Student: What is the target, and where does the binder sit?

Tutor: It is mL53, a protein of the mitochondrial ribosome's large subunit, from Neoptera. A 63-residue minibinder lays its first and third helices across a hydrophobic patch and a neighbouring strand edge. Every structure and outcome here is computed, not measured.

Student: The target sequence is: MSVPFQGVLKRSGGITAAIAKQLRTLTLKPVNKVSIKFDPFHHKIEQTRYFMHYITAPKVQKTNLACKFKTEVICDRSDPIVTFKLANGDEVIFKSANLSVLEMFKLYNKHITVLAPKETETAPPIVTKSVKKTTGTKSQPKKK

The starting binder, our first baseline, is: PSEEEIEELERQFVEFFQELRENPEKFNKLFGGNFSENEIQIYILYLAFRGSEFIEKLKKARQ

A model of the two together, with the target as the first chain:
């Protein structure tokens, strides 16, 4: 069994770094329930296992402590299904046997994270100086 | 261990977690904790994946 990592910057970190990048922005705030139905002995379960490992991590759970997780373990060799029941009433369903972990996180961020109401939009407090000094109309108060 | 015996082990493995999912008191008694339902669902997920990896290695070792 050969040993490891020889200091190549991209060799071992490329996929893991890409996943970590997706996880930085990922939030469960739009999600009321995450459900997984899976056969642990399914021949294509590996990417689903990794996806669920990351999505259940404490850092991700802290983004929405009210989000419910439901796990259904089956033994009929059916393809795994991950379902996100959103707060807006929609459902997002991943047929995860056919998706990589990175693809699933990209899809999640594209379709679910964008729905997060992280903070109330406030009007920008000010405009910068550049905008208005060029109006240059420190001109006179006019009278009419 | 035959293929039939492994399949039965796999089925019993799954049935165990199906029962625990439905019975949080049984889960807490067995694992000596005071886990919430949500924590139990996540823990079952972890245990099912870890245990299945072990059984899959046994199957490959026989091949």
């Amino acid at each position: 069994m050969s040993v490891p990592f020889q200091g190549v910057l991209k060799r071992s970190g490329g996929i893991t770094a890409a996943i970590a990048k997706q996880l930085r922005t990922l939030t469960l705030k739009p999600v009321n329930k995450v459900s997984i139905k899976f056969d642990p002995f399914h021949h294509k379960i590996e990417q689903t296992r990794y996806f669920m490992h990351y999505i259940t991590a404490p850092k991700v759970q802290k983004t929405n402590l009210a989000c419910k997780f439901k796990t259904e373990v089956i033994c009929d060799r059916s393809d795994p299904i991950v379902t996100f029941k959103l707060a807006n009433g929609d459902e997002v369903i991943f047929k995860s046997a056919n998706l990589s972990v990175l693809e699933m996180f990209k899809l999640y961020n594209k379709h679910i994270t964008v729905l997060a109401p992280k903070e109330t939009e406030t009007a920008p407090p000010i405009v910068t100086k550049s905008v208005k000094k060029t109006t240059g109309t420190k001109s006179q108060p006019k009278k009419k | 261990p035959s293929e039939e015996e492994i399949e039965e082990l796999e089925r019993q493995f799954v049935e165990f977690f199906q029962e625990l999912r439905e019975n949080p008191e049984k889960f807490n008694k067995l694992f000596g904790g005071n886990f919430s339902e949500n924590e139990i669902q996540i823990y079952i997920l972890y245990l099912a994946f870890r245990g299945s990896e072990f059984i899959e290695k046994l199957k490959k070792a026989r091949q």

Does tyrosine in place of the binder's Arg21 strengthen binding?

Tutor: No, predicted binding roughly matches the baseline. Arginine hydrogen-bonds to the backbone of target Thr71. Tyrosine instead rests against Thr71, Glu72 and Val73, apparently an even trade.

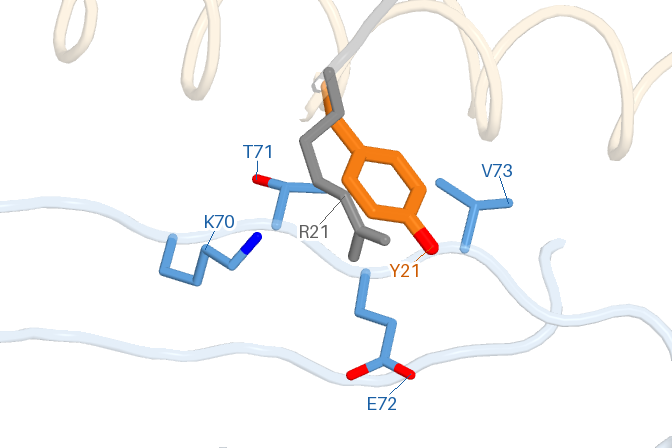
Tyrosine in place of Arg21 near target Thr71, Glu72 and Val73, with the old side chain gray, the new orange and target residues blue. Each close-up shows one of several predicted models, with close polar atoms joined by dashes; some don't hold up in repeat predictions, and the text doesn't count them.

Student: Do proline in place of Val14 and tyrosine in place of Ser52 weaken or strengthen binding?

Tutor: They weaken it greatly in the prediction, leaving no reliable pose. Valine nestles against target Pro40, Val73, Ile74 and Cys75, and serine against Pro40 and Phe41. Proline could disrupt the helix, or tyrosine could crowd the interface.

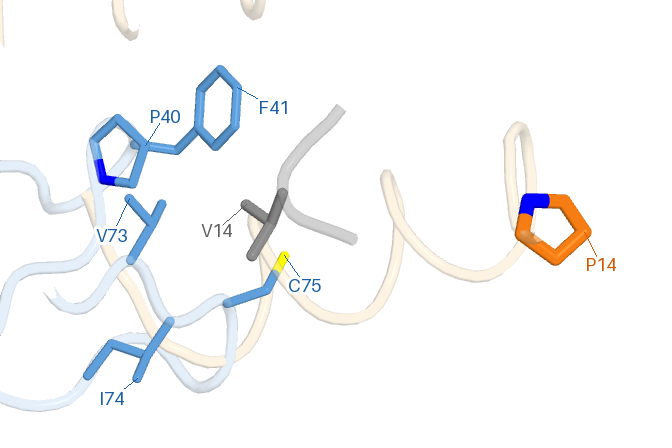
Proline in place of Val14, laid onto the earlier pose, near target Pro40, Val73, Ile74 and Cys75.

Student: Does glutamate in place of Leu45 leave binding unchanged?

Tutor: No, predicted binding plunges, and the placement becomes uncertain. Leucine sits among target Ile36, Phe38, Met52 and Thr71, a largely greasy pocket where burying a charge is probably costly.

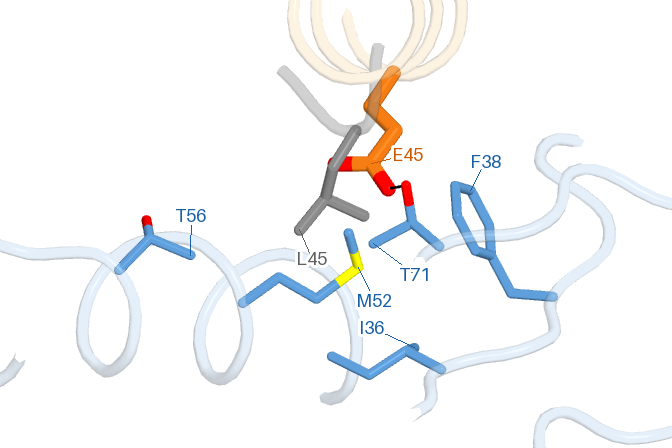
Glutamate in place of Leu45 near target Ile36, Phe38, Met52 and Thr71.

Student: Does lysine in place of Arg21 hurt?

Tutor: No, modelled binding is essentially unchanged. Lysine keeps the hydrogen bond to target Thr71 but leaves Glu72. The position seems tolerant, and arginine stays.

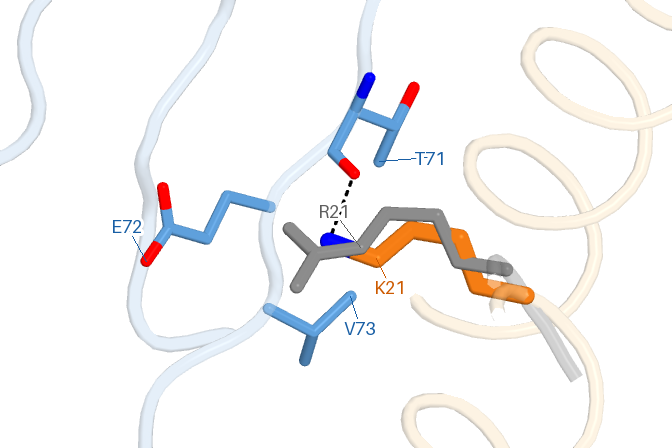
Lysine in place of Arg21 near target Thr71 and Glu72.

Student: Can I order proline in place of Phe17 with methionine in place of Glu53 without losing binding?

Tutor: No, binding is expected to drop. Either residue at 17 only grazes target Val73, while methionine still touches target Arg49 but cannot form glutamate's salt bridge. That loss or a proline-strained helix could be responsible.

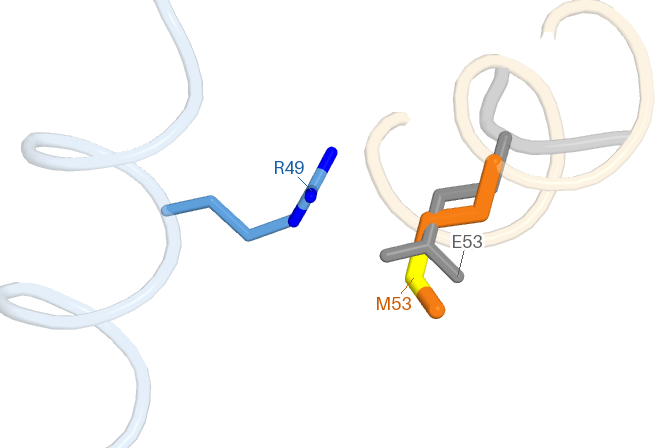
Methionine in place of Glu53 beside target Arg49.

Student: Before I order aspartate in place of Arg11, does it hurt binding?

Tutor: Yes, predicted binding suffers. Arginine merely brushes target Cys75 and aspartate makes no lasting contact, so the contacts explain little.

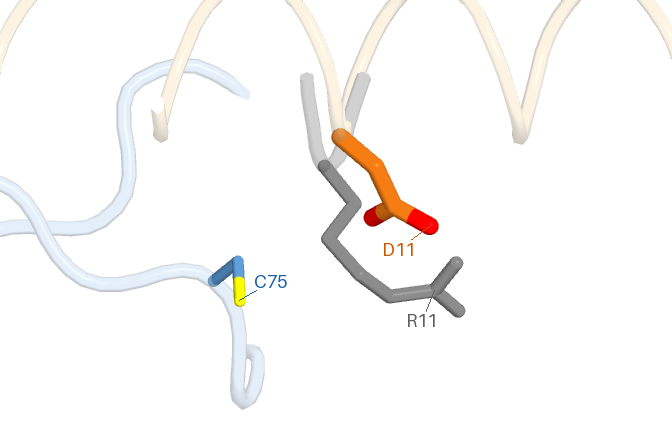
Aspartate in place of Arg11 near target Cys75.

Student: Does methionine in place of Phe13 give stronger binding?

Tutor: Yes, stronger binding is predicted, and this becomes the baseline. Both side chains lean on target Phe41, but flexible methionine may let the helices settle better. Binder Ala48 now reaches target Pro40, Ser52 hydrogen-bonds to that proline's backbone, and binder Phe49 trades target Ile45 for Met52.

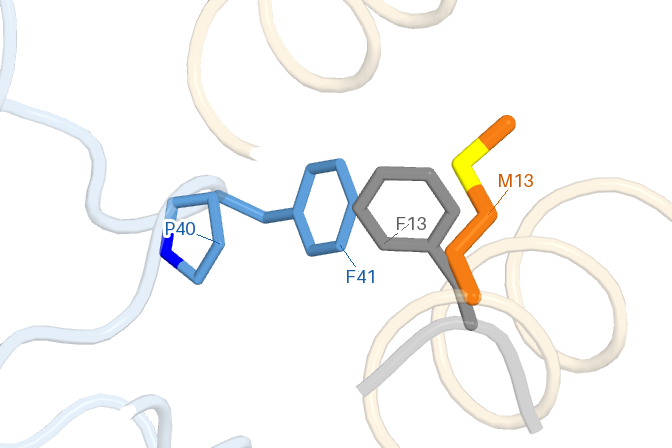
Methionine in place of Phe13 near target Pro40 and Phe41.

Student: Do asparagine in place of Gln18 and glycine in place of Ser52 weaken or strengthen it?

Tutor: They strengthen predicted binding greatly, and both are carried forward. Asparagine keeps glutamine's hydrogen bond to the backbone of target Val73. Glycine gives up serine's bonds to target Pro40 and Arg49, while binder Ala48 gains target Val73 and Phe49 regains target Ile45. Smaller residues may allow a closer fit, though neither change can be credited alone.

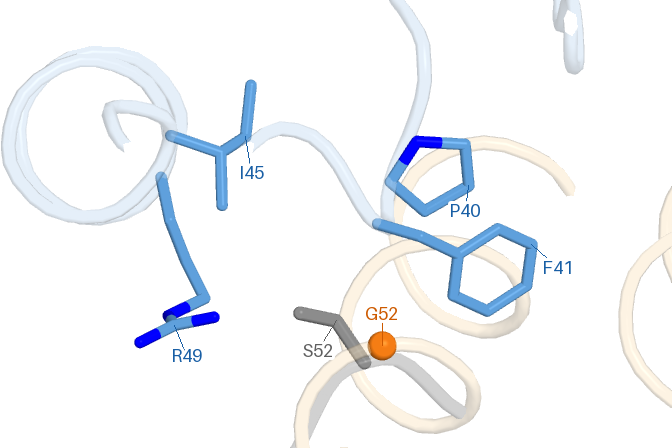
Glycine in place of Ser52 near target Pro40, Phe41 and Arg49.

Student: Does valine in place of Asn38 leave binding unchanged?

Tutor: No, computed binding goes down. Asparagine hydrogen-bonds to the backbone of target Cys67 and Phe69. Valine only skims them, probably because it lacks the amide that suits this exposed backbone.

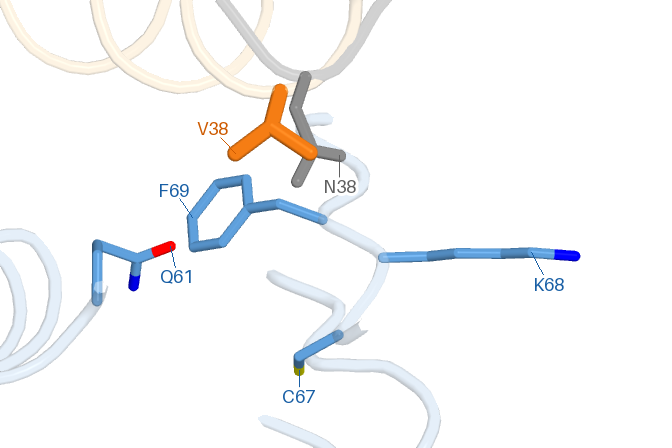
Valine in place of Asn38 near target Cys67, Lys68 and Phe69.

Student: Does glutamine in place of Glu56 hurt?

Tutor: No, predicted binding barely moves, and glutamate stays. Its salt bridge to target Arg49 disappears, so that pairing looks dispensable.

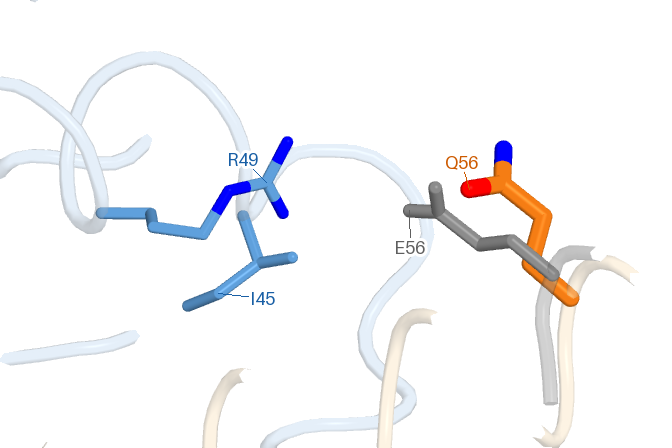
Glutamine in place of Glu56 near target Ile45 and Arg49.

Student: Can I safely order arginine in place of Gln41 with valine in place of Phe49?

Tutor: No, predicted binding falls steeply, with no dependable pose. Glutamine hydrogen-bonds to the backbone of target Thr71, and phenylalanine covers target Phe38, Ile45, Thr48, Arg49 and Met52. Valine may leave a cavity, or arginine may fit poorly beside target Lys70.

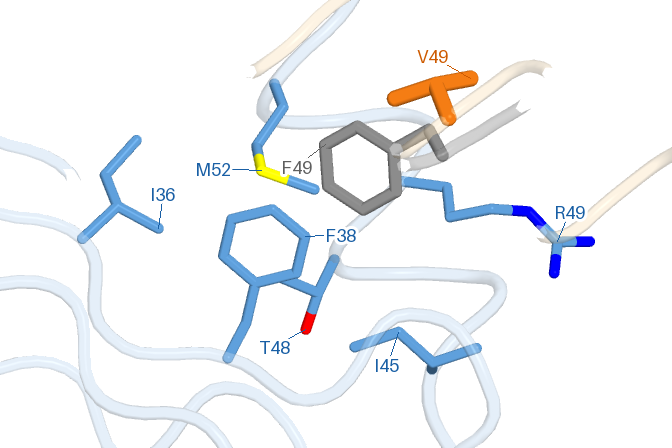
Valine in place of Phe49 near target Phe38, Ile45, Arg49 and Met52.

Student: Before I order glutamate in place of Gly52, does it hurt?

Tutor: Yes, modelled binding suffers badly. Glycine hardly touches target Pro40 and Phe41. Glutamate presses on Phe41, and binder Glu53 loses its salt bridge to target Arg49. A long, charged side chain may wedge the surfaces apart.

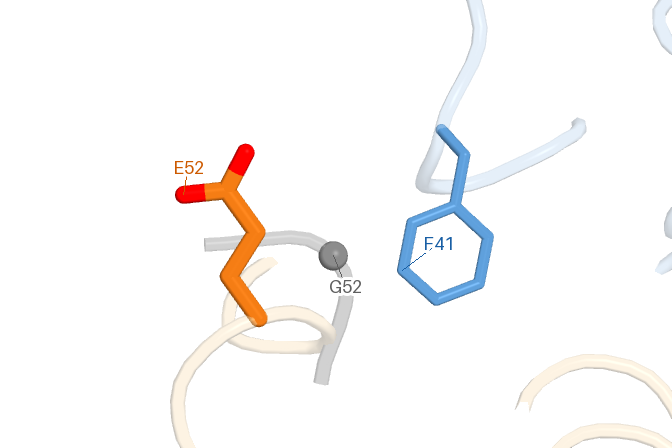
Glutamate in place of Gly52 beside target Phe41, with the old binder laid onto the new pose.

Student: Do arginine in place of Asn18 and histidine in place of Gln41 improve binding?

Tutor: No, predicted binding stays level, so neither is kept. Arginine loses the hydrogen bond to target Val73, while histidine preserves glutamine's bonds to target Thr71. Binder Tyr46 also gains target His53, which might compensate.

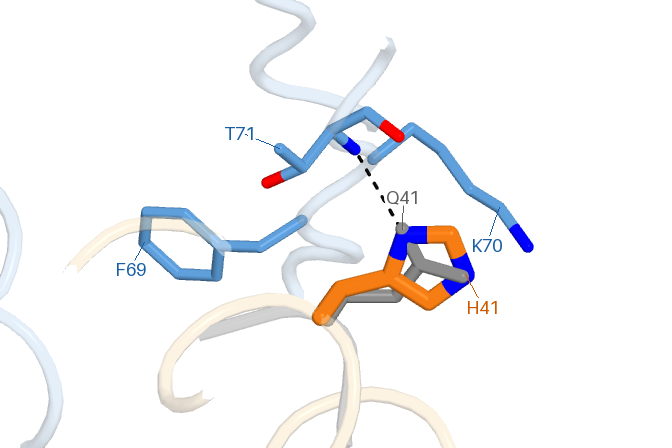
Histidine in place of Gln41 near target Phe69, Lys70 and Thr71.

Student: Do phenylalanine in place of Gln41 and tyrosine in place of Glu56 weaken or strengthen binding?

Tutor: They weaken it sharply in the prediction. Phenylalanine reaches target Ile36 and Met52 but loses the hydrogen bonds to Thr71, and binder Asn38 loses its bond to target Phe69. Tyrosine drops the bridge to target Arg49. That bridge seemed dispensable, so suspicion falls on phenylalanine, without proof.

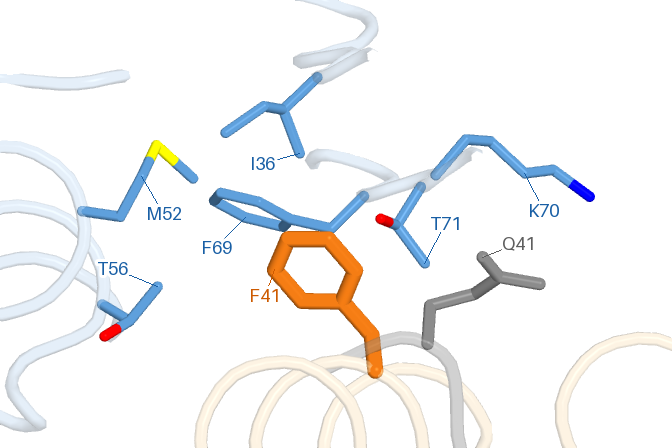
Phenylalanine in place of Gln41 near target Ile36, Met52, Phe69 and Thr71.

Student: Does valine in place of Ile55 leave binding unchanged?

Tutor: Yes, about unchanged as modelled, and isoleucine stays. Both lie against target Phe41, where the smaller hydrophobic side chain seems sufficient.

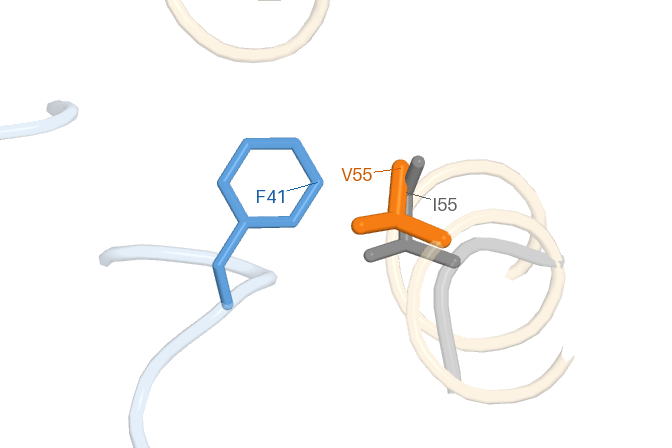
Valine in place of Ile55 beside target Phe41.

Student: Does glycine in place of Asn18 hurt?

Tutor: Yes, predicted binding drops heavily. The hydrogen bond to target Val73 vanishes, but the arginine variant lost it too and held steady. Glycine may additionally loosen the helix or leave a gap.

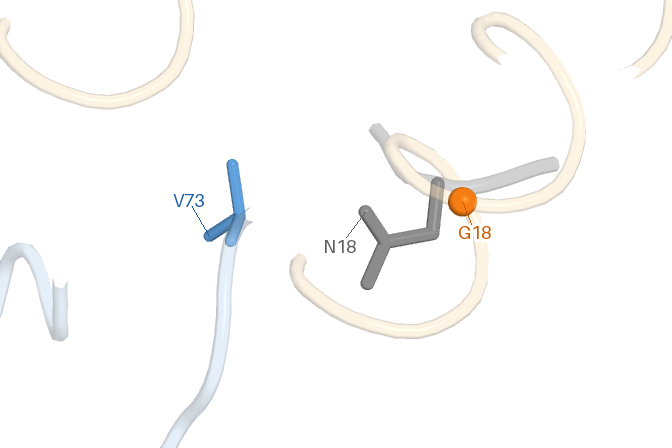
Glycine in place of Asn18 near target Val73.

Student: Can I order aspartate in place of Glu22 without losing binding?

Tutor: Yes, binding is predicted to improve, making this the baseline. Neither residue holds a contact with the target, and binder Glu56 loses its bridge to target Arg49, so the contacts don't explain the gain.

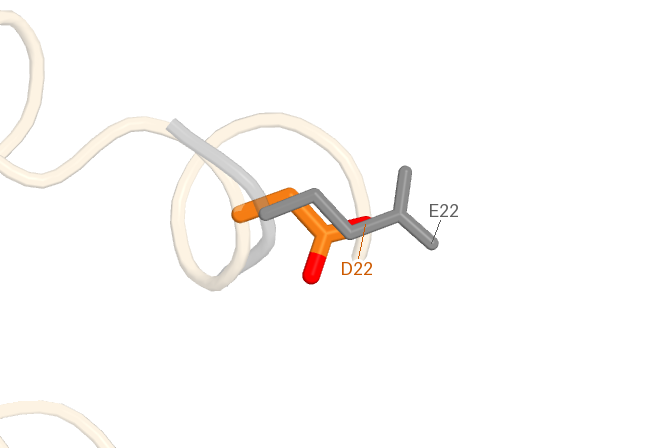
Aspartate in place of Glu22, with no target residue close enough to draw.

Student: Before I order phenylalanine in place of Glu10, does it hurt?

Tutor: Yes, computed binding suffers greatly. Glutamate touches target Phe41 and forms a salt bridge with Arg77. The ring spreads over target Asp39, Pro40, Phe41, Cys75 and Arg77, but forfeits the bridge, and binder Phe49 slips off target Met52. Charge pairing apparently suits this spot better than bulk.

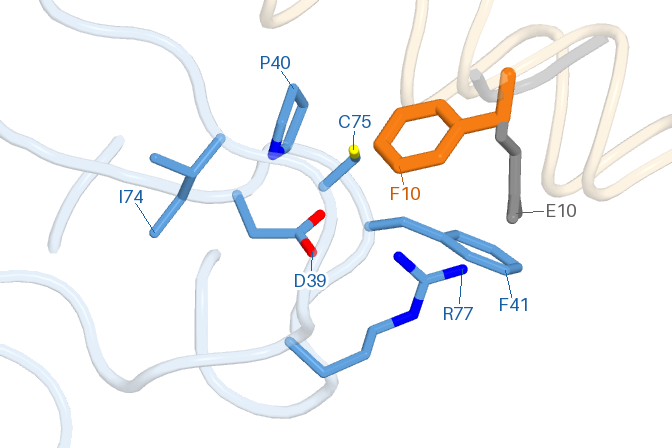
Phenylalanine in place of Glu10 near target Pro40, Phe41, Cys75 and Arg77.

Student: Do aspartate in place of Asn18 and leucine in place of Tyr46 strengthen binding?

Tutor: No, predicted binding weakens. Aspartate cannot donate asparagine's hydrogen bond to target Val73, and leucine loses tyrosine's bond to target Thr56, scarcely reaching it. Either could matter.

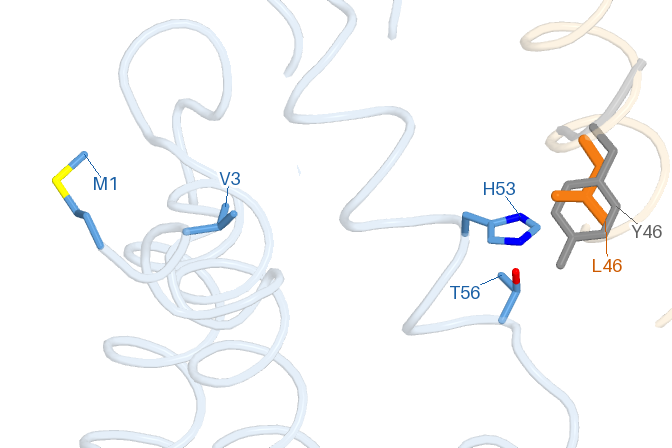
Leucine in place of Tyr46 near target His53 and Thr56.

Student: Which design is best overall?

Tutor: The one carrying Met13, Asn18, Asp22 and Gly52, with a confidently modelled interface and far better predicted binding than the start: PSEEEIEELERQMVEFFNELRDNPEKFNKLFGGNFSENEIQIYILYLAFRGGEFIEKLKKARQ

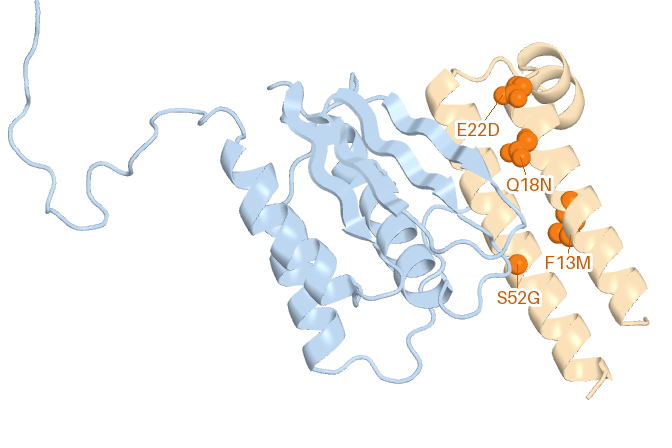
The final complex, target pale blue and binder pale orange, with side chains that differ from the start as orange spheres.

Student: So what does this target want from a binder?

Tutor: The predictions favor a hydrophobic centre, with binder Leu45 and Phe49 against target Phe38 and Met52, and Met13, Val14 and Ile55 around target Phe41. Glycine at binder position 52 seems to leave useful room.

Along the target's backbone from Cys67 to Val73, they favor hydrogen-bond donors: asparagine at binder positions 18 and 38, and glutamine or possibly histidine at 41. At the rim, binder Glu10 pairs with target Arg77, Glu53 with Arg49, and Tyr46 with Thr56, though only Glu10 is changed alone. Arg11 and Asp22 are preferred for unclear reasons, while 21 and 56 tolerate some substitution.

They disfavor glutamate at binder positions 45 and 52, glycine at 18, valine at 38 and phenylalanine at 10. Helix prolines and phenylalanine at 41 also look risky, though each appears only alongside another change. Touching more of the target is no guarantee of stronger predicted binding, especially when it costs a polar interaction.